Designing a minibinder for an ArsR/SmtB family transcription factor

The target is an ArsR/SmtB family transcription factor from Demequina. The site spans helices, strands and adjoining loops, and it mixes nonpolar patches with positively charged arginines.

Target sequence: MDSPLTALAALAHPVRFAMIDWLVPGGTHAGDLSLSAQAAFGISPARASQHLGVLARAELVDHRPDGTWRWYSINDGGGESVAAWLAEVGLSGRGAGR

Starting binder, 72 residues: MTIEEIDQFYDELIEDAKNGEFFKEDLPMAMDIAFPGQSEREIAYKLYEEHGGDLEKVLEEYKKVSKEIAAQ

Folding the sequences together gives this model.
Amino acid sequence: MDSPLTALAALAHPVRFAMIDWLVPGGTHAGDLSLSAQAAFGISPARASQHLGVLARAELVDHRPDGTWRWYSINDGGGESVAAWLAEVGLSGRGAGR
Amino acid sequence: MTIEEIDQFYDELIEDAKNGEFFKEDLPMAMDIAFPGQSEREIAYKLYEEHGGDLEKVLEEYKKVSKEIAAQ
């Protein structure tokens, strides 16, 4: 089936949910996200790295080279399958007409 | 990161790899967290090829490199 399940699974964690929220104003590099996660949740840098990996593999975040740094940002299309699925089944407050 | 923090960082990722929870695509991000703004990512991808895709060995070798850099 479509990627809505993959995206939902990736979002279903407090740290990963927060990382998405932190990226809403704009992208940043992985070290900033790691430090924010350590400060907010008390997790290790390795755990933060794995959470970013889950988000990236689910295509919810993009990453690209920026000189010697790697920049991370929300993937604009990453939530499209979830949004469509929620509308289709009526969970977005507007059910699909049938 | 201190030498001890580097050890812990890579040891946790090696355990992830043993459990099938660390992938080739995770290498650039892990390097960004360990050494922000450095080009060690290219070294990790080279080591990946040299070790025939054995992520545990790549992480072990990169742990050694990272500790050498941190000791300077």
């Amino acid at each position: 089936m479509d990627s809505p399940l993959t995206a939902l699974a990736a979002l279903a964690h407090p740290v990963r949910f927060a990382m998405i929220d932190w990226l809403v104003p704009g992208g940043t590099h992985a070290g900033d996200l790691s430090l924010s996660a350590q400060a907010a949740f008390g997790i290790s840098p390795a755990r933060a790295s794995q959470h970013l990996g889950v988000l990236a593999r689910a295509e919810l975040v993009d990453h690209r080279p920026d000189g010697t740094w790697r920049w991370y940002s929300i993937n604009d299309g990453g939530g499209e399958s979830v949004a469509a699925w929620l509308a289709e089944v009526g969970l977005s407050g507007r059910g699909a007409g049938r | 990161m201190t030498i001890e923090e580097i050890d812990q960082f890579y040891d946790e990722l090696i355990e992830d790899a043993k459990n099938g929870e660390f992938f080739k695509e995770d290498l650039p991000m892990a390097m960004d967290i360990a050494f922000p703004g450095q080009s060690e990512r290219e070294i990790a991808y080279k080591l990946y090829e040299e070790h025939g895709g054995d992520l545990e060995k790549v992480l072990e070798e990169y742990k050694k490199v990272s500790k050498e850099i941190a000791a300077q």

No experiments stand behind these structures or binding outcomes; all are predictions. Each trial makes an edit to the working design, the best binder so far, and only improvements are carried forward.

Trial 1 puts leucine in place of Glu12, in the binder's first helix. The glutamate hydrogen-bonds to target Ser44, rests against Ala46 and forms a salt bridge with Arg47. With leucine there, the target is predicted to be engaged far worse than by the working design. No reliable bound arrangement emerges, probably because leucine can supply neither polar interaction.

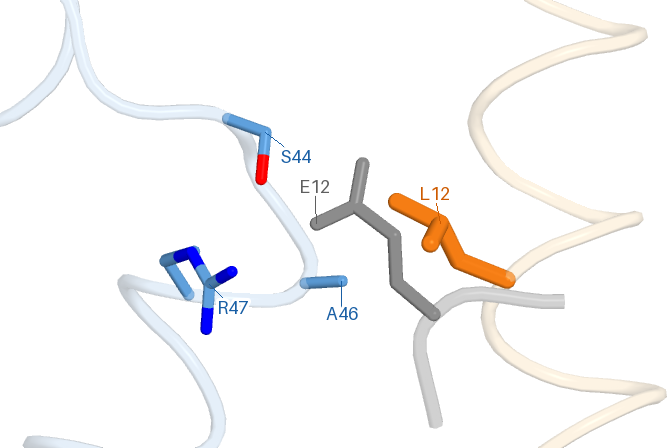
Leucine (new side chain, orange) in place of binder Glu12 (old side chain, gray), with target Ser44, Ala46 and Arg47 in blue. These views use one predicted model apiece and draw its polar contacts as dashes; the description keeps to bonds found in a majority of the models.

Trial 2 puts glutamate in place of Asp26, which reaches from the binder's second helix to make a salt bridge with target Arg57. Predicted binding suffers, and the binder's placement becomes uncertain. Since the charge is unchanged, the extra methylene group may spoil the geometry of the pair.

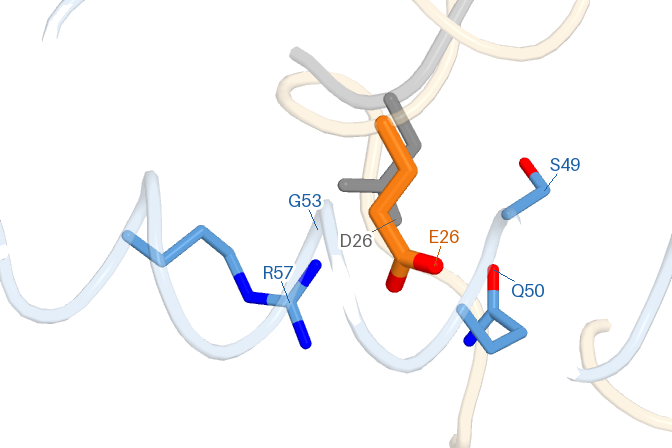
Glutamate in place of binder Asp26, overlaid on the earlier pose, with target Ser49, Gln50, Gly53 and Arg57.

Trial 3 tries tryptophan in place of Glu12, the binder's link to target Ser44, Ala46 and Arg47. Computed binding with tryptophan worsens sharply, leaving no dependable pose. Two uncharged, hydrophobic replacements have now lost, which suggests that the carboxylate is what matters.

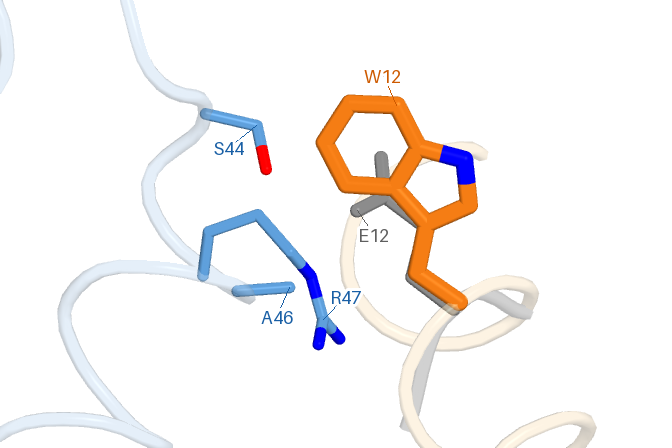
Tryptophan in place of binder Glu12, overlaid on the earlier pose, with target Ser44, Ala46 and Arg47.

Trial 4 puts arginine in place of Glu21, a binder loop residue with a backbone hydrogen bond to target Gln50. The calculations indicate that this disfavors complex formation, and they settle on no clear arrangement. Arginine has the same backbone, so that bond does not explain the loss; added positive charge may be unwelcome near an arginine-rich site.

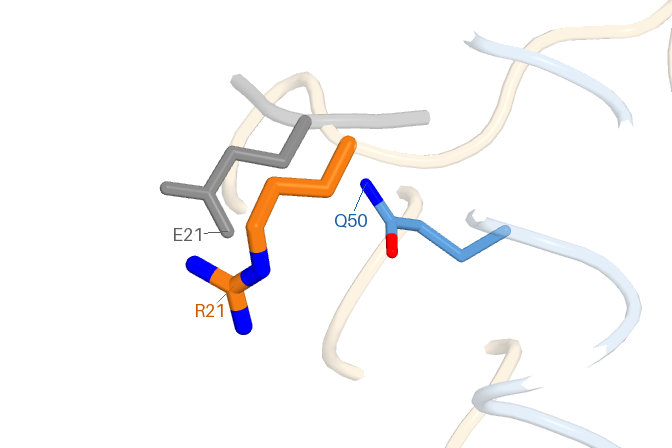
Arginine in place of binder Glu21, with target Gln50.

Trial 5 puts proline in place of Gly37, in a binder loop whose backbone hydrogen-bonds to target Thr68. With proline present, the target is expected to be engaged worse than by the working design. The pose is uncertain. Proline lacks an amide hydrogen and restricts backbone angles, and either feature could disrupt this loop.

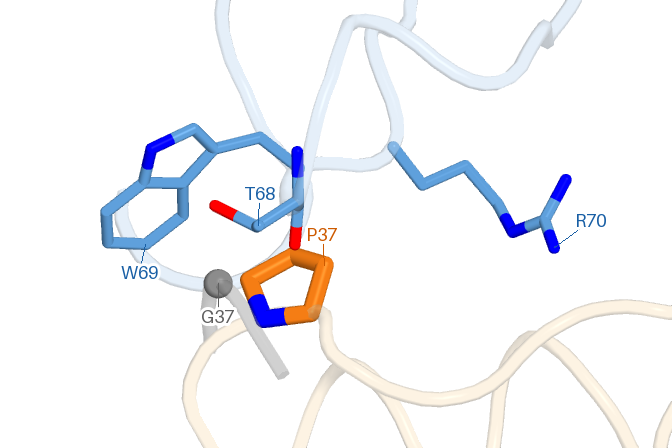
Proline in place of binder Gly37, with target Thr68, Trp69 and Arg70.

Trial 6 puts methionine in place of Phe9, which extends from the binder's first helix onto target Pro45 and Ala46. Modelled binding suffers greatly, with no trustworthy placement. A flexible chain probably cannot cover this patch as a broad, rigid ring does.

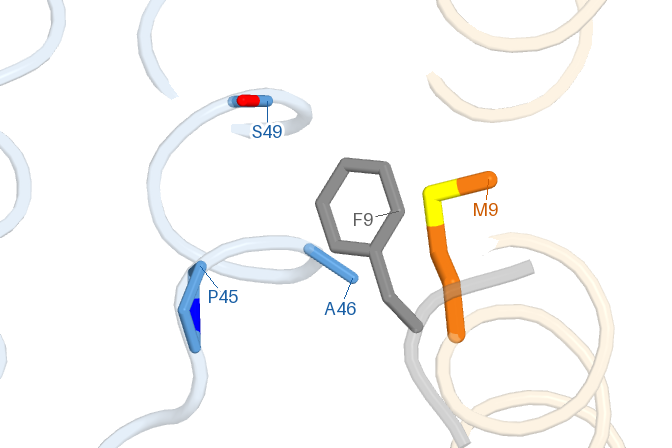
Methionine in place of binder Phe9, with target Pro45, Ala46 and Ser49.

Trial 7 puts tryptophan in place of Asp32, in the binder's second helix, where it lies against target Arg70 and hydrogen-bonds to Tyr72. Predicted binding with this edit worsens greatly, and the complex is poorly defined. The large ring may crowd the site while removing a hydrogen-bond acceptor and a useful negative charge.

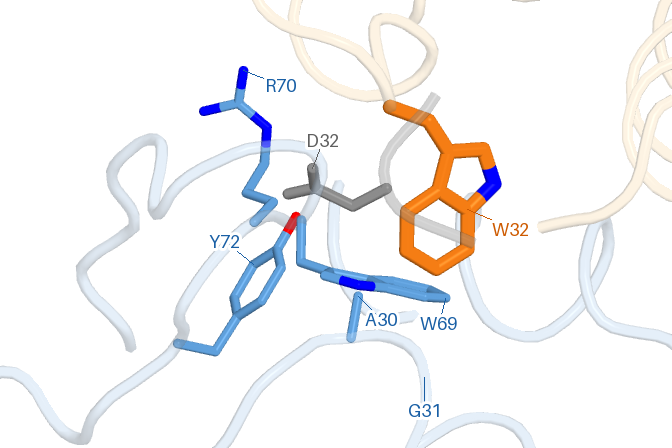
Tryptophan in place of binder Asp32, with target residues including Trp69, Arg70 and Tyr72.

Trial 8 puts glutamine in place of Phe35, a binder loop residue with no lasting target contact. The calculations indicate that this favors complex formation, and the edit is kept. Glutamine makes no lasting contact either, and binder Asp16 stops touching target Gln50. The contacts do not explain the gain, though a polar residue may suit the loop better.

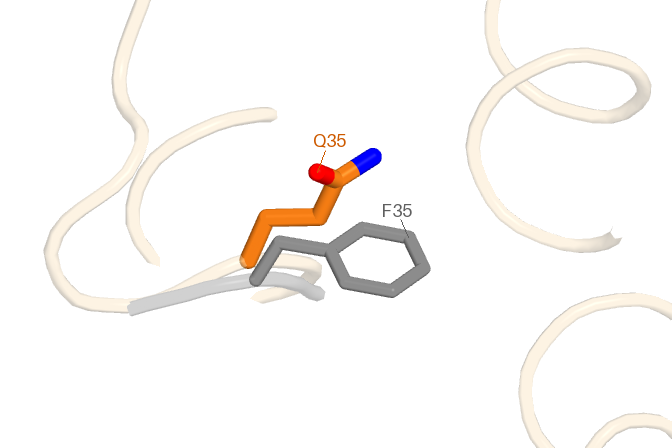
Glutamine in place of binder Phe35, with no target residue near enough to draw.

Trial 9 puts isoleucine in place of Met29, in the binder's second helix, which nestles against target Leu52, Gly53 and Tyr72. With isoleucine there, the target is predicted to be engaged far better, so the edit joins the working design. Isoleucine still meets target Leu52 and Tyr72, but no longer Gly53. Its compact, less flexible shape may fit this nonpolar patch with less freedom lost on binding.

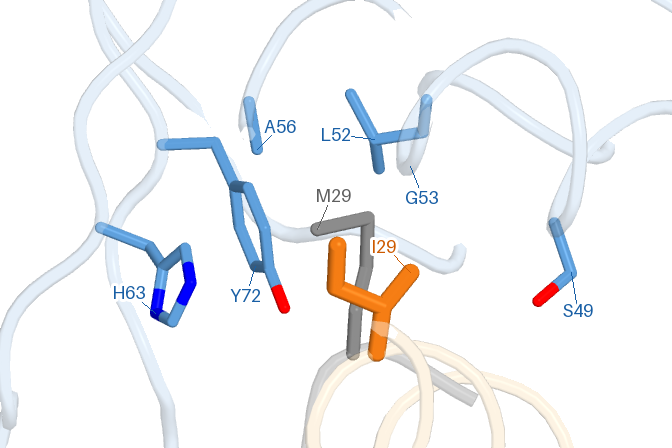
Isoleucine in place of binder Met29, with target residues including Leu52, Gly53, His63 and Tyr72.

Trial 10 puts valine in place of Ile29, the binder's new partner for target Leu52 and Tyr72. Computed binding suffers badly. Valine instead meets target Gln50, Gly53 and Arg57. Binder Ile33 leaves target Ser34, and binder Gly37 and Gln38 lose their backbone hydrogen bonds to target Thr68. Being one carbon smaller, valine seems unable to keep the binder seated in the same way.

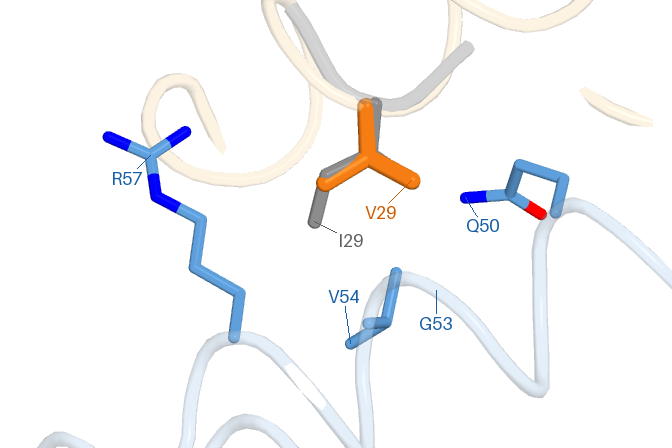
Valine in place of binder Ile29, with the earlier binder overlaid, beside target Gln50, Gly53, Val54 and Arg57.

Trial 11 puts valine in place of Ala17, a residue of the binder's first helix without a persistent target contact. Predicted binding with valine holds about level, so alanine stays. Valine also finds no steady partner, which probably explains the tolerance. Elsewhere, binder Glu21 gains a backbone hydrogen bond to target Gln50, while binder Asp32 loses its packing against target Tyr72.

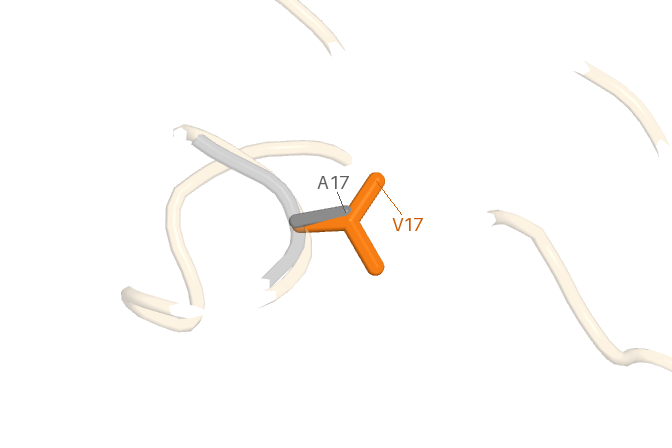
Valine in place of binder Ala17, with no target residue near enough to draw.

Trial 12 puts lysine in place of Pro36, a binder loop residue that leans on target Trp69. The calculations indicate that this strongly disfavors complex formation, and no convincing pose results. Proline likely both shapes the loop and offers a nonpolar face to the indole ring, jobs ill suited to a flexible, charged lysine.

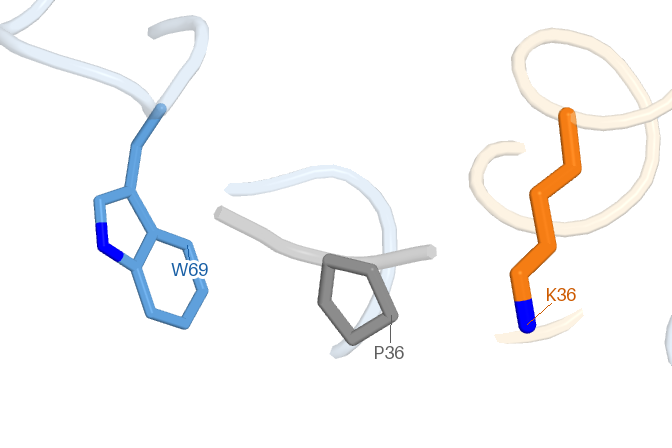
Lysine in place of binder Pro36, overlaid on the earlier pose, with target Trp69.

Trial 13 puts lysine in place of Arg41, in the binder's third helix, which in the working design only grazes target His63 and Arg70. With lysine there, the target is predicted to be engaged about as well as before, and arginine stays. Lysine just brushes target Arg70. Exchanging one positive side chain for another at the rim presumably changes little.

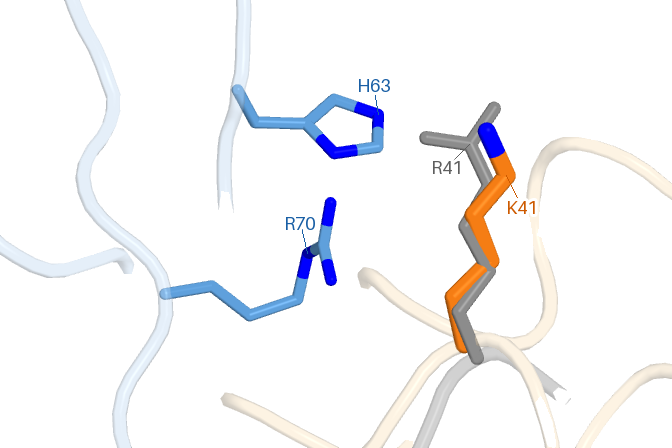
Lysine in place of binder Arg41, with target His63 and Arg70.

Trial 14 puts arginine in place of Asp26, the binder residue that lies against target Arg57 and pairs with its charge. Modelled binding suffers severely, and the binder has no well-defined position. The likely cause is an attraction turned into a repulsion.

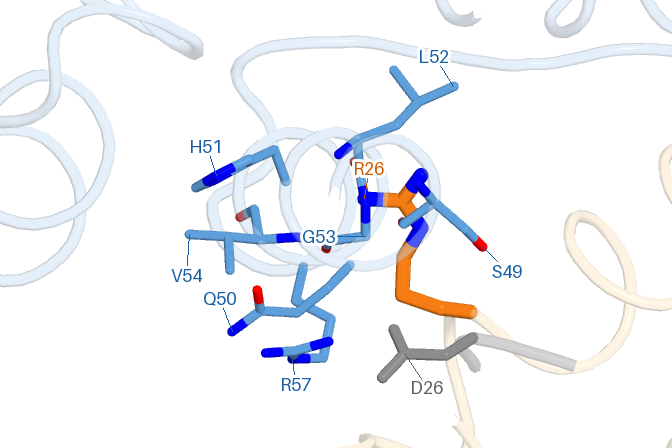
Arginine in place of binder Asp26, overlaid on the earlier pose, with target residues including Gln50, Gly53 and Arg57.

Trial 15 puts glutamine in place of Arg41, the binder's glancing contact with target His63 and Arg70. Predicted binding with glutamine improves, and the edit is carried forward. The same faint contacts remain. Because lysine made little difference, the gain plausibly comes from removing a positive charge near target Arg70.

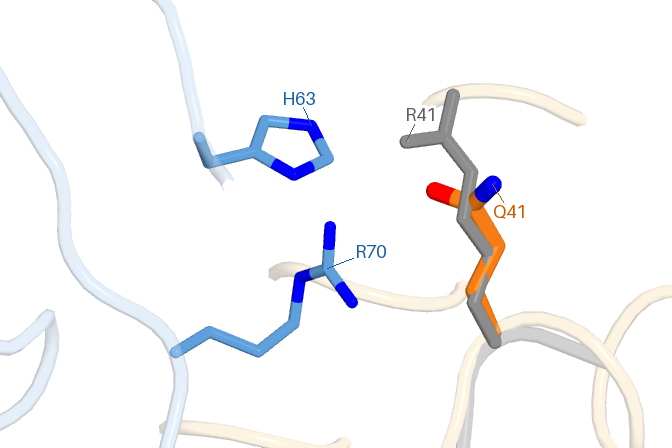
Glutamine in place of binder Arg41, with target His63 and Arg70.

Trial 16 puts glutamine in place of Glu25, in the binder's second helix, where it rests against target Arg57. The calculations indicate that this strongly disfavors complex formation. The binder sits differently, with Gln25 making a backbone hydrogen bond to target Arg57. The two side chains are similar in size, so the negative charge probably helps position the helix, even without a salt bridge.

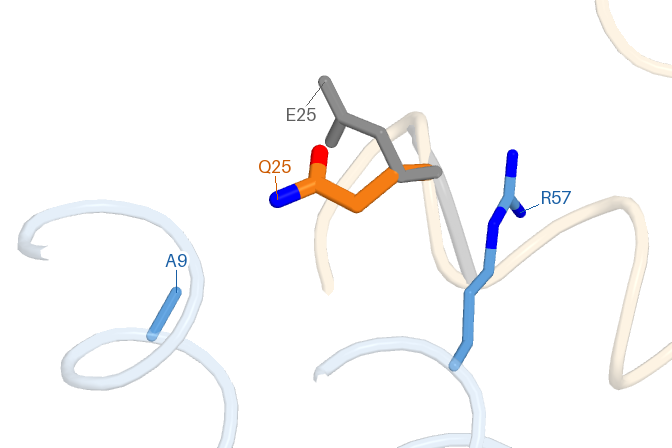
Glutamine in place of binder Glu25, with the earlier binder overlaid, beside target Ala9 and Arg57.

Trial 17 puts methionine back in place of Ile29, the binder residue now touching target Leu52, His63 and Tyr72. With methionine restored, the target is predicted to be engaged far worse than by the working design. Methionine reaches target Ala30, Ser49, Leu52 and Tyr72. Binder Pro28 gains contact with target Arg70, and binder Asp32 with target Trp69 and the Arg70 backbone. However, binder Phe9 leaves target Ser49, and binder Glu25 and Asp26 lose their packing against target Arg57. The longer chain seems to shift the interface, and the new contacts evidently do not compensate.

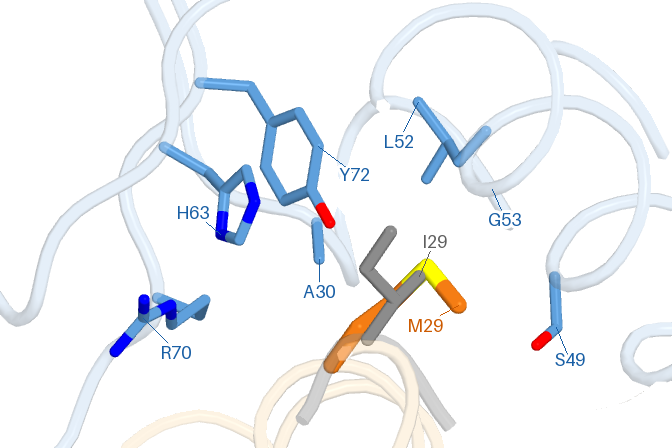
Methionine in place of binder Ile29, with target residues including Ala30, Ser49, Leu52, His63 and Tyr72.

Trial 18 puts glutamate in place of Gln38, a binder loop residue hydrogen-bonded to target Thr68, backbone to backbone. Computed binding is essentially unaffected, so glutamine stays. Glutamate only skims target Thr68, suggesting that the bond is dispensable or that the added charge offsets its loss.

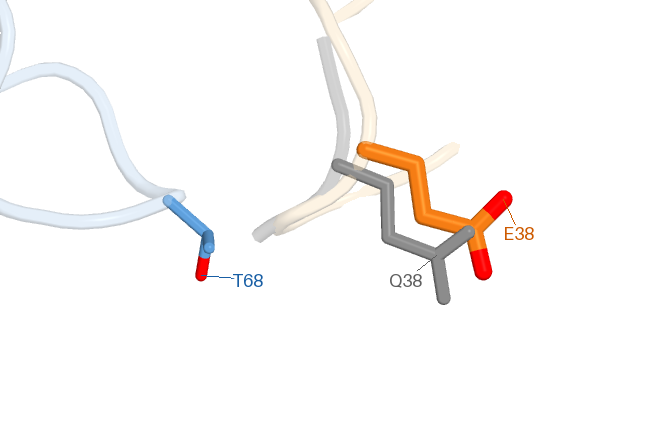
Glutamate in place of binder Gln38, with target Thr68.

Trial 19 puts tryptophan in place of Phe23, a binder loop residue lying against target Arg57. Predicted binding with tryptophan roughly holds, and phenylalanine stays. The larger ring keeps that contact, although binder Glu25 and Asp26 stop packing against the same arginine. Either aromatic ring appears adequate here.

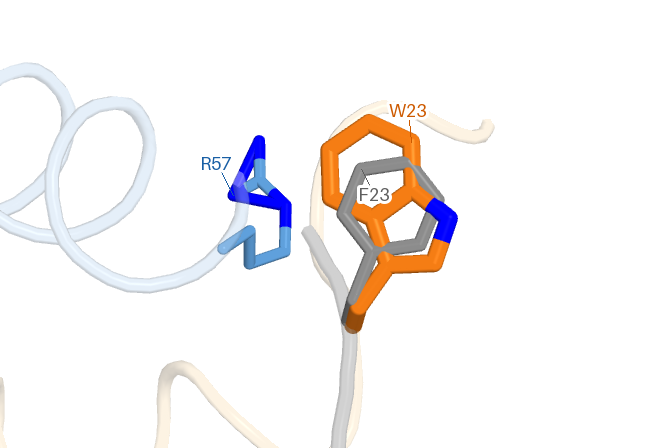
Tryptophan in place of binder Phe23, with target Arg57.

The best design overall has glutamine in place of Phe35, isoleucine in place of Met29 and glutamine in place of Arg41. It is predicted to bind far better than the starting binder, and its interface is modelled with confidence.

Final sequence: MTIEEIDQFYDELIEDAKNGEFFKEDLPIAMDIAQPGQSEQEIAYKLYEEHGGDLEKVLEEYKKVSKEIAAQ

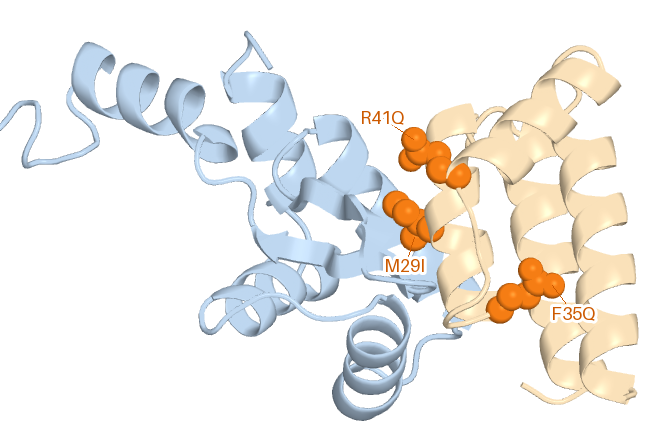
The final complex, with the target pale blue, the binder pale orange and the changed side chains (Ile29, Gln35 and Gln41) as orange spheres.

The predictions favor a binder that meets this target's arginines with acidic side chains: Glu12 for target Arg47 and Ser44, Glu25 and the short Asp26 for target Arg57, and Asp32 for target Arg70 and Tyr72. At binder position 41, near target Arg70, they prefer neutral glutamine to a positive residue.

They also favor closely fitted nonpolar groups: Phe9 on target Pro45 and Ala46, Ile29 on target Leu52, His63 and Tyr72, and Pro36 on target Trp69. Binder position 23 accepts phenylalanine or tryptophan, while the loop beside target Thr68 does best with glutamine at 35 and glycine at 37. Binder Leu13, Asp16 and Ile33 also contact the target, but their preferences are untested. The predictions argue against removing the acids at binder positions 12, 25 and 32, adding positive charge at 21, 26 or 36, stiffening 37 with proline, or assuming that a similar side chain will serve at 9, 26 or 29.